The surface this binder covers is mostly loops, where a cluster of aspartates lies alongside a hydrophobic patch of proline, phenylalanine and tryptophan. It belongs to a DUF1120 domain-containing protein from Pseudomonas, and the binder is an antibody Fv. Every structure and every effect on binding described here comes from computation, not measurement.

Target sequence: MKQFLVPSLLAFALAGAGDVWAADLNVRGQIQPVGACSLTLRNGGITDLGTLTFKQVAEGPLLMIGANLYHRIAAIDEQLTVACPMQTRVSLRALDNRRSSADNPFTFGLGFGNGKKAGWFRLNASAAVGDGRGIALLYRWDDDTSWREQAFWGVEWADDSVDVSWAESGHTLPQAFETLEIKVTGDVAVSNTLDTHSEVALDGSATLELRYL

Starting design: VH: EVQLQESGPSLVKPSQTLSLTCSVTGDSAASLKLSWIRKFPGNKLEYMGYIDETGDTLYHPSLKSRISITRDTSKNQHYLQLSSVTTEDTATYYCANRTPRYWGEGTLVTVSA VL: DIVLTQSPATLSVTPGDSVSLSCRASQSVSFKLHWYQQKSHESPRLLIKYLIVRESGIPSRFSGSGSGTDFTLSINSVETEDFGMYFCQQSLSEPRTFGGGTKLEIK

Structure prediction before any mutation:
């Protein structure tokens, strides 16, 4: 900004020292809205498994959730960057866009194959770096007033029920950061009951929703 | 920990306004979302409404014309007012957080001529 | 309003028995279904939130299961302190609603 305001007080102050010794006090400034934070996913938020044969799926380790069996077929390994124009307290919530195809609050649906649920994926917030330093994860269930630290295993999202935030270790309140680098990990698993004679499309989708605190 | 305690009259006459106070103490008292819940004779529970930390309210539709939930943040107190009561409003009244996880001890209010 | 129907209304058991308490919703509540216990002369206590998540301090003999509209609270090997009322509650849709309750009593 090229703004040169030089009041000519020399002309007034020198002309009448006792009577004219006064200075205008001007209040200048701007009030700006807080800019929005941005979210960037390393892979554009896409985990593409390509085309798998049912033989390849069956080679995956078996997992049991409740009475249902699944084959783990892939990992999710994603990096989320939150960039804010100033230090901002934020949280993240995960929303399952395929909820009707999931059976458990911690599993996100993969859609349907031949009228049956195709499988699930999980999302876990692990390792975080805030403004260049390693930081701890905090979590809060929906409607809770208190945050809890989860330093060891990361925080697993349940659909639309868990907020994740961040602070230095030993703190129980979210802290403000300009930049957060968050590792998002998880597993992808398919039902062992899928019809092996038909092609099944895996159609998983989740939204990571940023909330200002 | 948050601690909740209801207070107010135990007997109210029909057509009057029922007025109860919830006193909140402990950690996180200032950020509490506070709900009012009542238990009728016969063990039916009704979620009457809540007030959040900004003062916004949400009421059960059947009570919307008669209910008011307010707060005084300087005293950490919340208030329930239910106007035009009838004998059908006889219940044990609880204040609780939004979840609810933390509950007051409850106070029996009898509406009787 | 979402109506939650609990059954049975009363369940008489001997300590050591395992029991299942049913809650059915009039429409899907997804997994935003919670279970409360209320003993005589006490306020309700949250047992299980979000279908399957036990509150801190709740014994492992309590577990939740179900999906969408049909939900179950299971108590393995009932103990004498478990007798009382049990309520389900949904938090998906406003107004939040409770079930009519199941009384667990000694046989």
């Amino acid at each position: 900004m090229k703004q040169f305001l030089v009041p000519s007080l020399l002309a007034f102050a020198l002309a009448g020292a006792g009577d004219v010794w006064a200075a205008d006090l001007n209040v200048r400034g701007q009030i700006q809205p807080v800019g929005a934070c941005s979210l960037t996913l390393r892979n554009g938020g896409i985990t593409d498994l390509g085309t798998l044969t049912f033989k390849q799926v069956a080679e995956g380790p078996l997992l049991m959730i409740g009475a249902n069996l699944y084959h783990r077929i892939a990992a999710i390994d994603e990096q989320l960057t939150v960039a804010c124009p100033m230090q901002t307290r934020v949280s993240l919530r995960a929303l399952d866009n395929r909820r009707s195809s999931a059976d458990n609050p911690f599993t996100f649906g993969l859609g349907f194959g031949n009228g049956k649920k195709a499988g699930w994926f999980r999302l876990n917030a692990s390792a975080a770096v805030g403004d260049g330093r390693g930081i701890a994860l905090l979590y809060r269930w929906d409607d809770d007033t208190s945050w809890r630290e989860q330093a060891f295993w990361g925080v697993e999202w349940a659909d639309d029920s868990v907020d994740v935030s961040w602070a230095e270790s030993g703190h129980t309140l979210p802290q403000a950061f300009e930049t957060l680098e968050i590792k998002v990990t998880g597993d992808v698993a398919v039902s062992n009951t899928l019809d092996t004679h038909s092609e099944v499309a895996l159609d998983g989708s989740a939204t990571l929703e940023l909330r200002y605190l | 920990e948050v601690q909740l305690q209801e207070s107010g009259p135990s007997l109210v006459k029909p057509s009057q306004t029922l007025s109860l106070t919830c006193s909140v103490t402990g950690d996180s008292a200032a950020s509490l979302k506070l709900s009012w819940i009542r238990k009728f004779p016969g063990n039916k529970l009704e979620y009457m409404g809540y007030i959040d930390e900004t003062g916004d309210t949400l009421y059960h539709p059947s009570l919307k014309s008669r209910i008011s939930i307010t707060r005084d943040t300087s005293k950490n107190q919340h208030y329930l007012q239910l106007s035009s009561v009838t004998t059908e409003d006889t219940a044990t009244y609880y204040c609780a957080n939004r979840t609810p996880r933390y509950w007051g001890e409850g106070t029996l209010v009898t509406v009787s001529a | 309003d979402i109506v939650l129907t609990q059954s049975p209304a009363t369940l008489s058991v001997t300590p050591g028995d395992s029991v299942s308490l049913s809650c059915r919703a009039s429409q899907s509540v997804s997994f935003k279904l919670h279970w409360y216990q209320q003993k005589s002369h006490e306020s309700p206590r949250l047992l299980i939130k979000y279908l399957i998540v036990r509150e801190s301090g709740i014994p492992s003999r309590f577990s939740g299961s179900g999906s969408g509209t049909d939900f179950t609270l299971s108590i393995n090997s009932v103990e004498t302190e478990d007798f009382g009322m049990y309520f389900c509650q949904q938090s998906l849709s406003e107004p939040r609603t409770f079930g009519g309750g199941t009384k667990l009593e000694i046989k």

Residues are numbered sequentially along each chain, not by an antibody scheme. At the outset, light-chain F31, K49, Y50, I52 and V53 cover the target's P105, F106 and W141, while basic side chains from both chains pair with target aspartates. Each round edits the working design, meaning the best one so far.

Problem: Light-chain Y50 sits in CDR-L2. What does Y50→K do?

Solution: The edit is predicted to diminish binding sharply, so tyrosine stays. Its ring lies against the target's W141 and S161, and it hydrogen-bonds to the backbone of D142. With lysine, no reliable complex emerges. A positive charge might seem suited to this acidic neighbourhood, but a flexible chain probably cannot replace the ring's broad face.

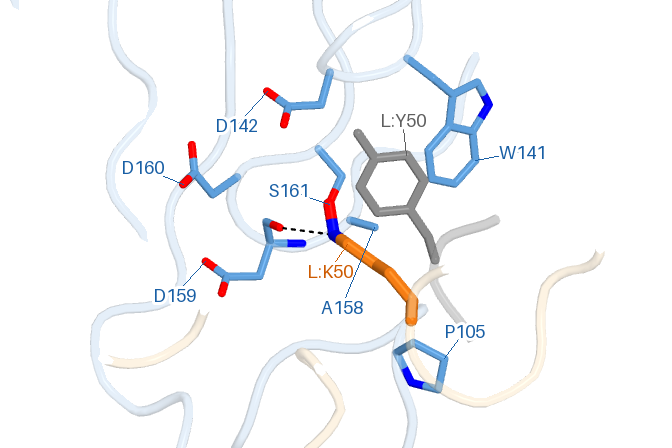
Light-chain Y50→K near target W141, D142 and S161, with the old side chain gray, the new one orange and target residues blue. Only one of the repeated predictions is pictured each time, with dashes for its possible hydrogen bonds; the discussion ignores those that don't recur across predictions.

Problem: How does the neighbouring CDR-L2 position respond to light-chain L51→Y?

Solution: The variant ranks far worse and is dropped. Leucine only grazes the target's P105, yet with tyrosine the antibody has no dependable placement. That faint contact explains little, though there may be too little room for a large ring.

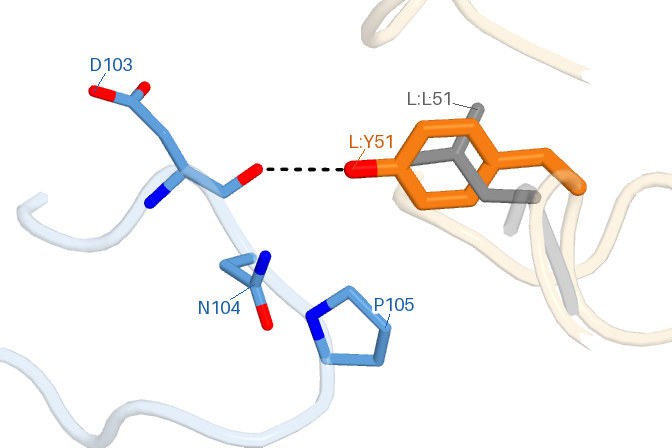
Light-chain L51→Y beside target D103, N104 and P105.

Problem: In CDR-L1, what follows from light-chain S30→H?

Solution: The calculation favors it, and H30 enters the working design. Serine scarcely reaches the target's R99, whereas histidine rests against it. An imidazole ring is larger and flatter than serine's side chain, which plausibly gives the arginine a surface to lie on.

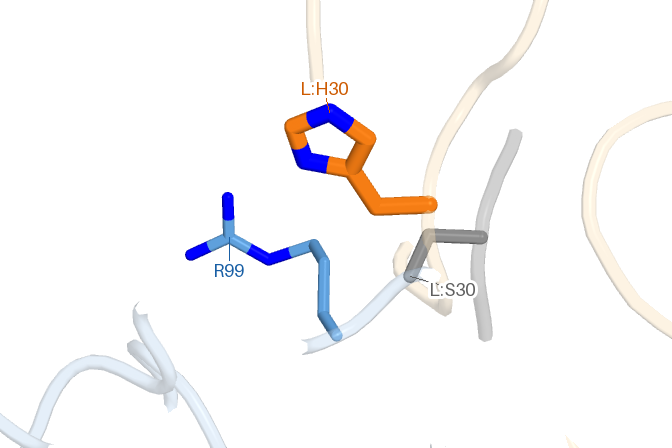
Light-chain S30→H with target R99.

Problem: Heavy-chain R98→D reverses a charge in CDR-H3. How does it fare?

Solution: This edit is predicted to boost binding and is carried forward with light-chain H30. Arginine lies against the target's D143 and forms a salt bridge with it. Aspartate instead touches target D144 and hydrogen-bonds to both the backbone and side chain of T145, while heavy-chain N97 gains its own hydrogen bond to T145. These bonds appear to outweigh the lost salt bridge and the nearby negative charge of D144. Even an acidic loop can offer donors to a short carboxylate side chain.

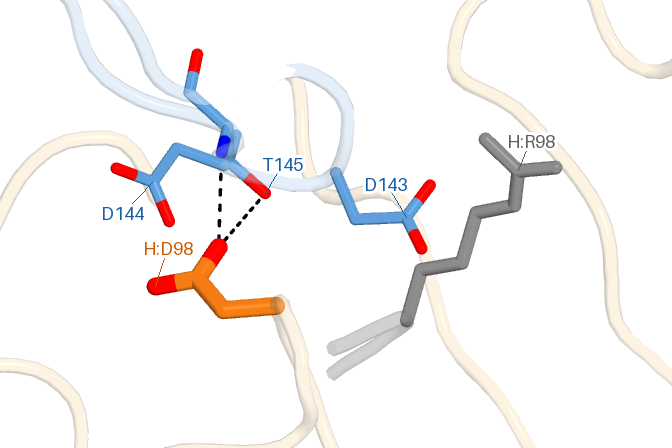
Heavy-chain R98→D near target D143, D144 and T145, with the old binder laid onto the new pose.

Problem: What comes of adding a methyl group in CDR-L3 through light-chain S91→T?

Solution: The ranking is essentially unchanged, and serine remains. It brushes the target's D143, while threonine makes no lasting contact. Neither seems to contribute much to the interface.

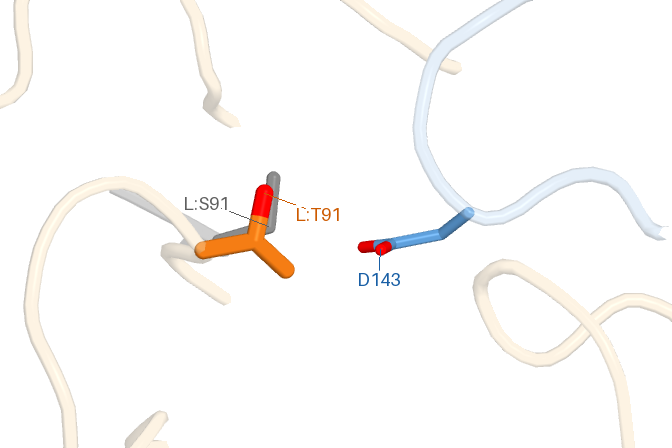
Light-chain S91→T with target D143.

Problem: Light-chain K49 is a framework residue. What is the effect of K49→I?

Solution: Isoleucine is strongly disfavored by the calculation, so lysine is kept. Lysine lies against the target's W141, and the edited antibody finds no convincing bound arrangement. A long side chain ending in a positive charge can suit a tryptophan ring, and shorter, branched isoleucine may lack the reach or the chemistry.

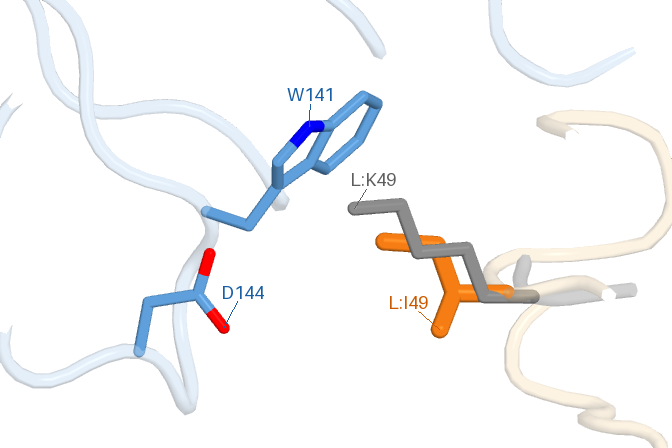
Light-chain K49→I near target W141 and D144.

Problem: Light-chain F31→L trades one hydrophobic side chain for another in CDR-L1. What happens?

Solution: Predicted binding diminishes greatly, and F31 stays. Phenylalanine spreads across the target loop of A102, D103, N104 and P105, but the leucine variant cannot be placed with confidence. The size and flatness of the ring probably matter here, beyond hydrophobicity alone.

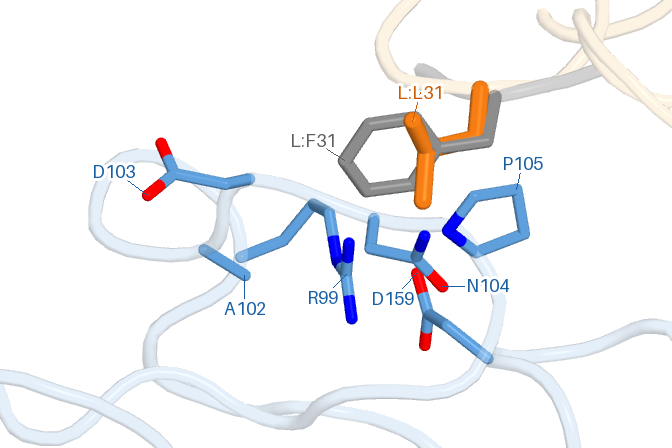
Light-chain F31→L beside target A102, D103, N104 and P105.

Problem: Where does light-chain R96→N, in CDR-L3, leave the design?

Solution: It ranks far below the working design, which retains arginine. R96 forms a salt bridge with the target's D143, and with asparagine the modelled complex becomes uncertain. Being shorter and neutral, asparagine presumably cannot hold that aspartate. Compare heavy-chain R98, which also paired with D143 but proved replaceable: similar contacts need not have similar value.

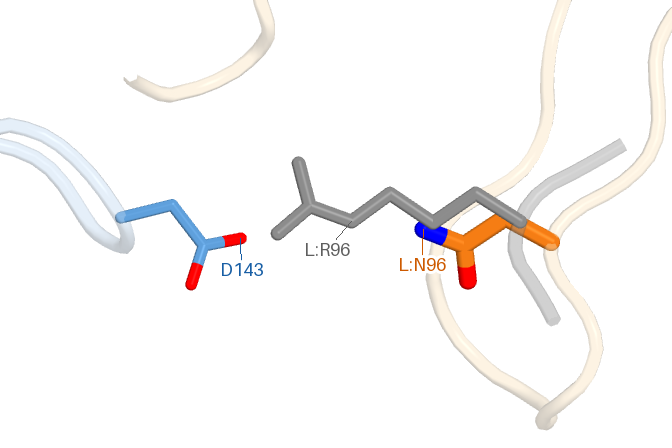
Light-chain R96→N with target D143.

Problem: Suppose the framework takes an aromatic ring through light-chain K49→Y. What results?

Solution: The calculation heavily disfavors the edit, and it is set aside. Lysine's contact with the target's W141 gives way to no trustworthy pose. Since both isoleucine and tyrosine fare badly, this site seems to need lysine's flexibility, its charge, or both.

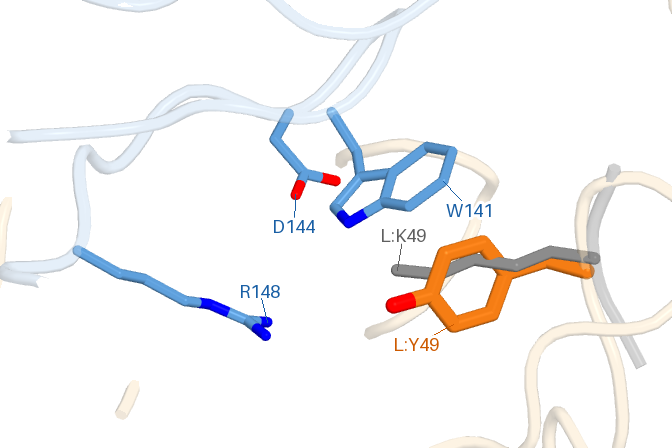
Light-chain K49→Y near target W141, D144 and R148.

Problem: Light-chain V53→L lengthens a CDR-L2 side chain by one carbon. How does it compare?

Solution: It ranks much worse, so valine remains. Both residues touch the target's F106 and W141, but with leucine present, light-chain K49 loses its contact with W141. The extra bulk may crowd the lysine away, an inference consistent with the earlier rounds at K49. An edit can keep its own contacts and still cost a neighbour's.

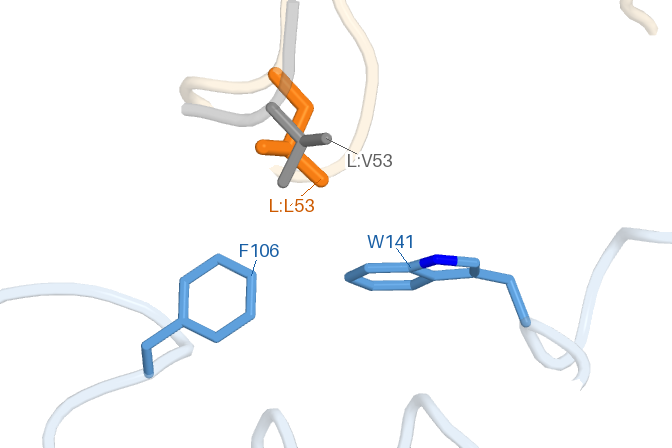
Light-chain V53→L beside target F106 and W141.

Problem: With heavy-chain D98 in place, what does restoring serine by light-chain H30→S do?

Solution: The reversal is predicted to diminish binding, and histidine is retained. Close contact with the target's R99 shrinks to a glancing one. Heavy-chain N97 also loses its hydrogen bond to target T145, and light-chain K32 stops packing against target D160, suggesting that histidine helps seat the wider interface.

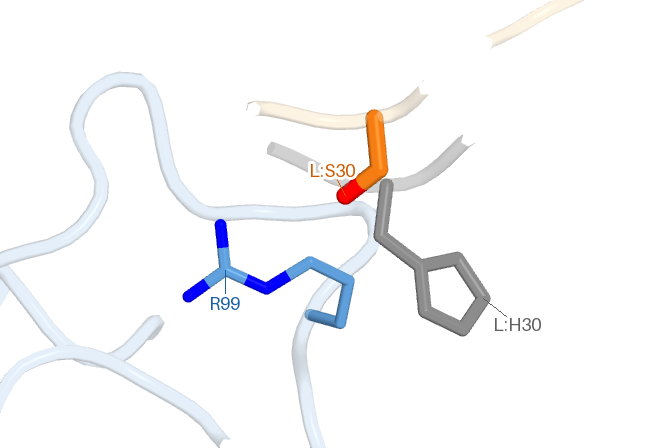
Light-chain H30→S with target R99.

Problem: What if light-chain H30→G removes that CDR-L1 side chain?

Solution: Glycine ranks worse and is not adopted. It makes no persistent contact with the target, where histidine leans on R99. Together with the serine result, this suggests that the position benefits from a side chain large enough to reach the arginine.

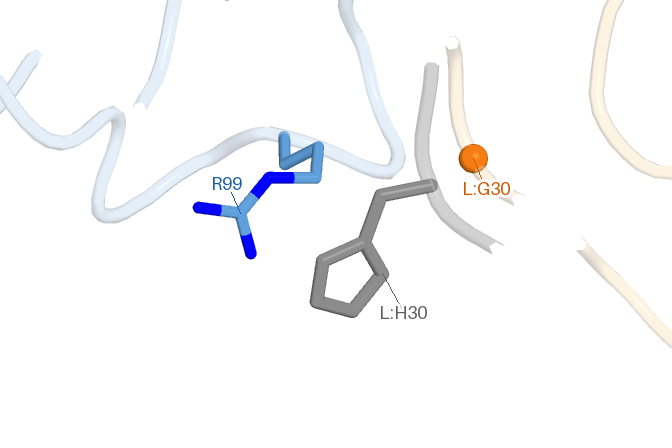
Light-chain H30→G with target R99.

Problem: How does the design respond to heavy-chain S31→Y in CDR-H1?

Solution: The calculation is about indifferent, so serine stays. It has no regular contact with the target, and tyrosine only skims T145. Added bulk at this edge apparently buries too little surface to matter.

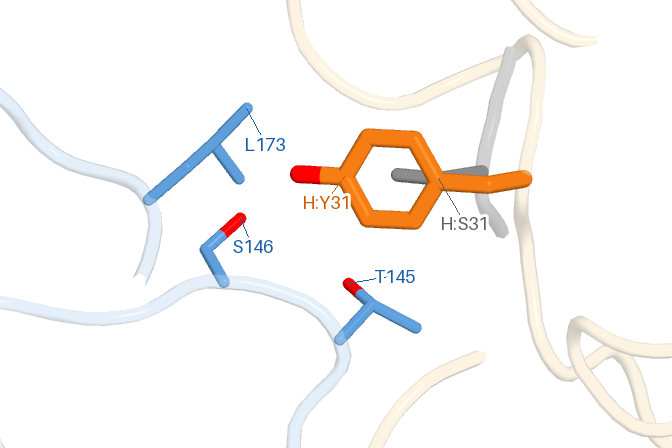
Heavy-chain S31→Y near target T145, S146 and L173.

Problem: Light-chain Y50→F keeps the CDR-L2 ring and removes its hydroxyl. What is the result?

Solution: Phenylalanine is disfavored by the calculation, and tyrosine stays. The ring still lies against the target's W141, D142 and S161, but the hydrogen bond to D142 disappears. The setback is smaller than with lysine, which suggests that ring and hydroxyl each contribute.

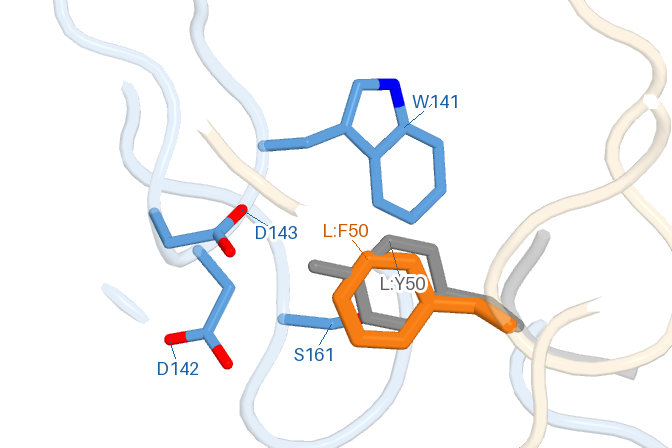
Light-chain Y50→F near target W141, D142, D143 and S161.

The best design overall carries light-chain S30→H and heavy-chain R98→D. It ranks far better than the start, although confidence in its predicted interface is moderate.

Final design: VH: EVQLQESGPSLVKPSQTLSLTCSVTGDSAASLKLSWIRKFPGNKLEYMGYIDETGDTLYHPSLKSRISITRDTSKNQHYLQLSSVTTEDTATYYCANDTPRYWGEGTLVTVSA VL: DIVLTQSPATLSVTPGDSVSLSCRASQSVHFKLHWYQQKSHESPRLLIKYLIVRESGIPSRFSGSGSGTDFTLSINSVETEDFGMYFCQQSLSEPRTFGGGTKLEIK

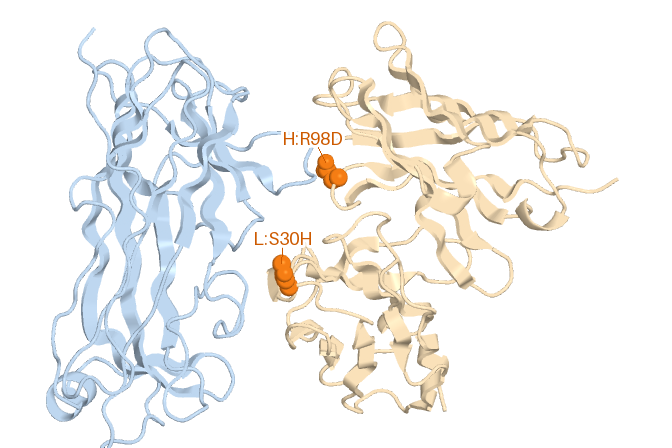
The whole final complex, with the target pale blue, the binder pale orange and the side chains from light-chain S30→H and heavy-chain R98→D as orange spheres.

The predictions favor a binder that fits this target's hydrophobic patch closely. On the light chain, that means an aromatic F31 across target A102 to P105, a tyrosine at 50 offering its ring to target W141 and a hydrogen bond to D142, a lysine at 49 against W141, and a compact V53 against target F106 and W141. Light-chain L51 and the untested I52 add aliphatic cover around target P105, while light-chain H30 supplies a ring for target R99.

Along the acidic loops, the predictions favor a mixture of salt bridges and hydrogen bonds. Light-chain R96 holds target D143, and the short, polar heavy-chain D98 and N97 engage target T145. In the final model, heavy-chain K33 also pairs with target D143, and light-chain K32 with target D142 and D160, though no round tests either lysine.

The edits to avoid, by these predictions, lie on the light chain: enlarging L51 or V53, replacing K49 with a hydrophobic residue, removing the ring at 30, 31 or 50, and giving up the hydroxyl of Y50 or the long, charged side chain of R96.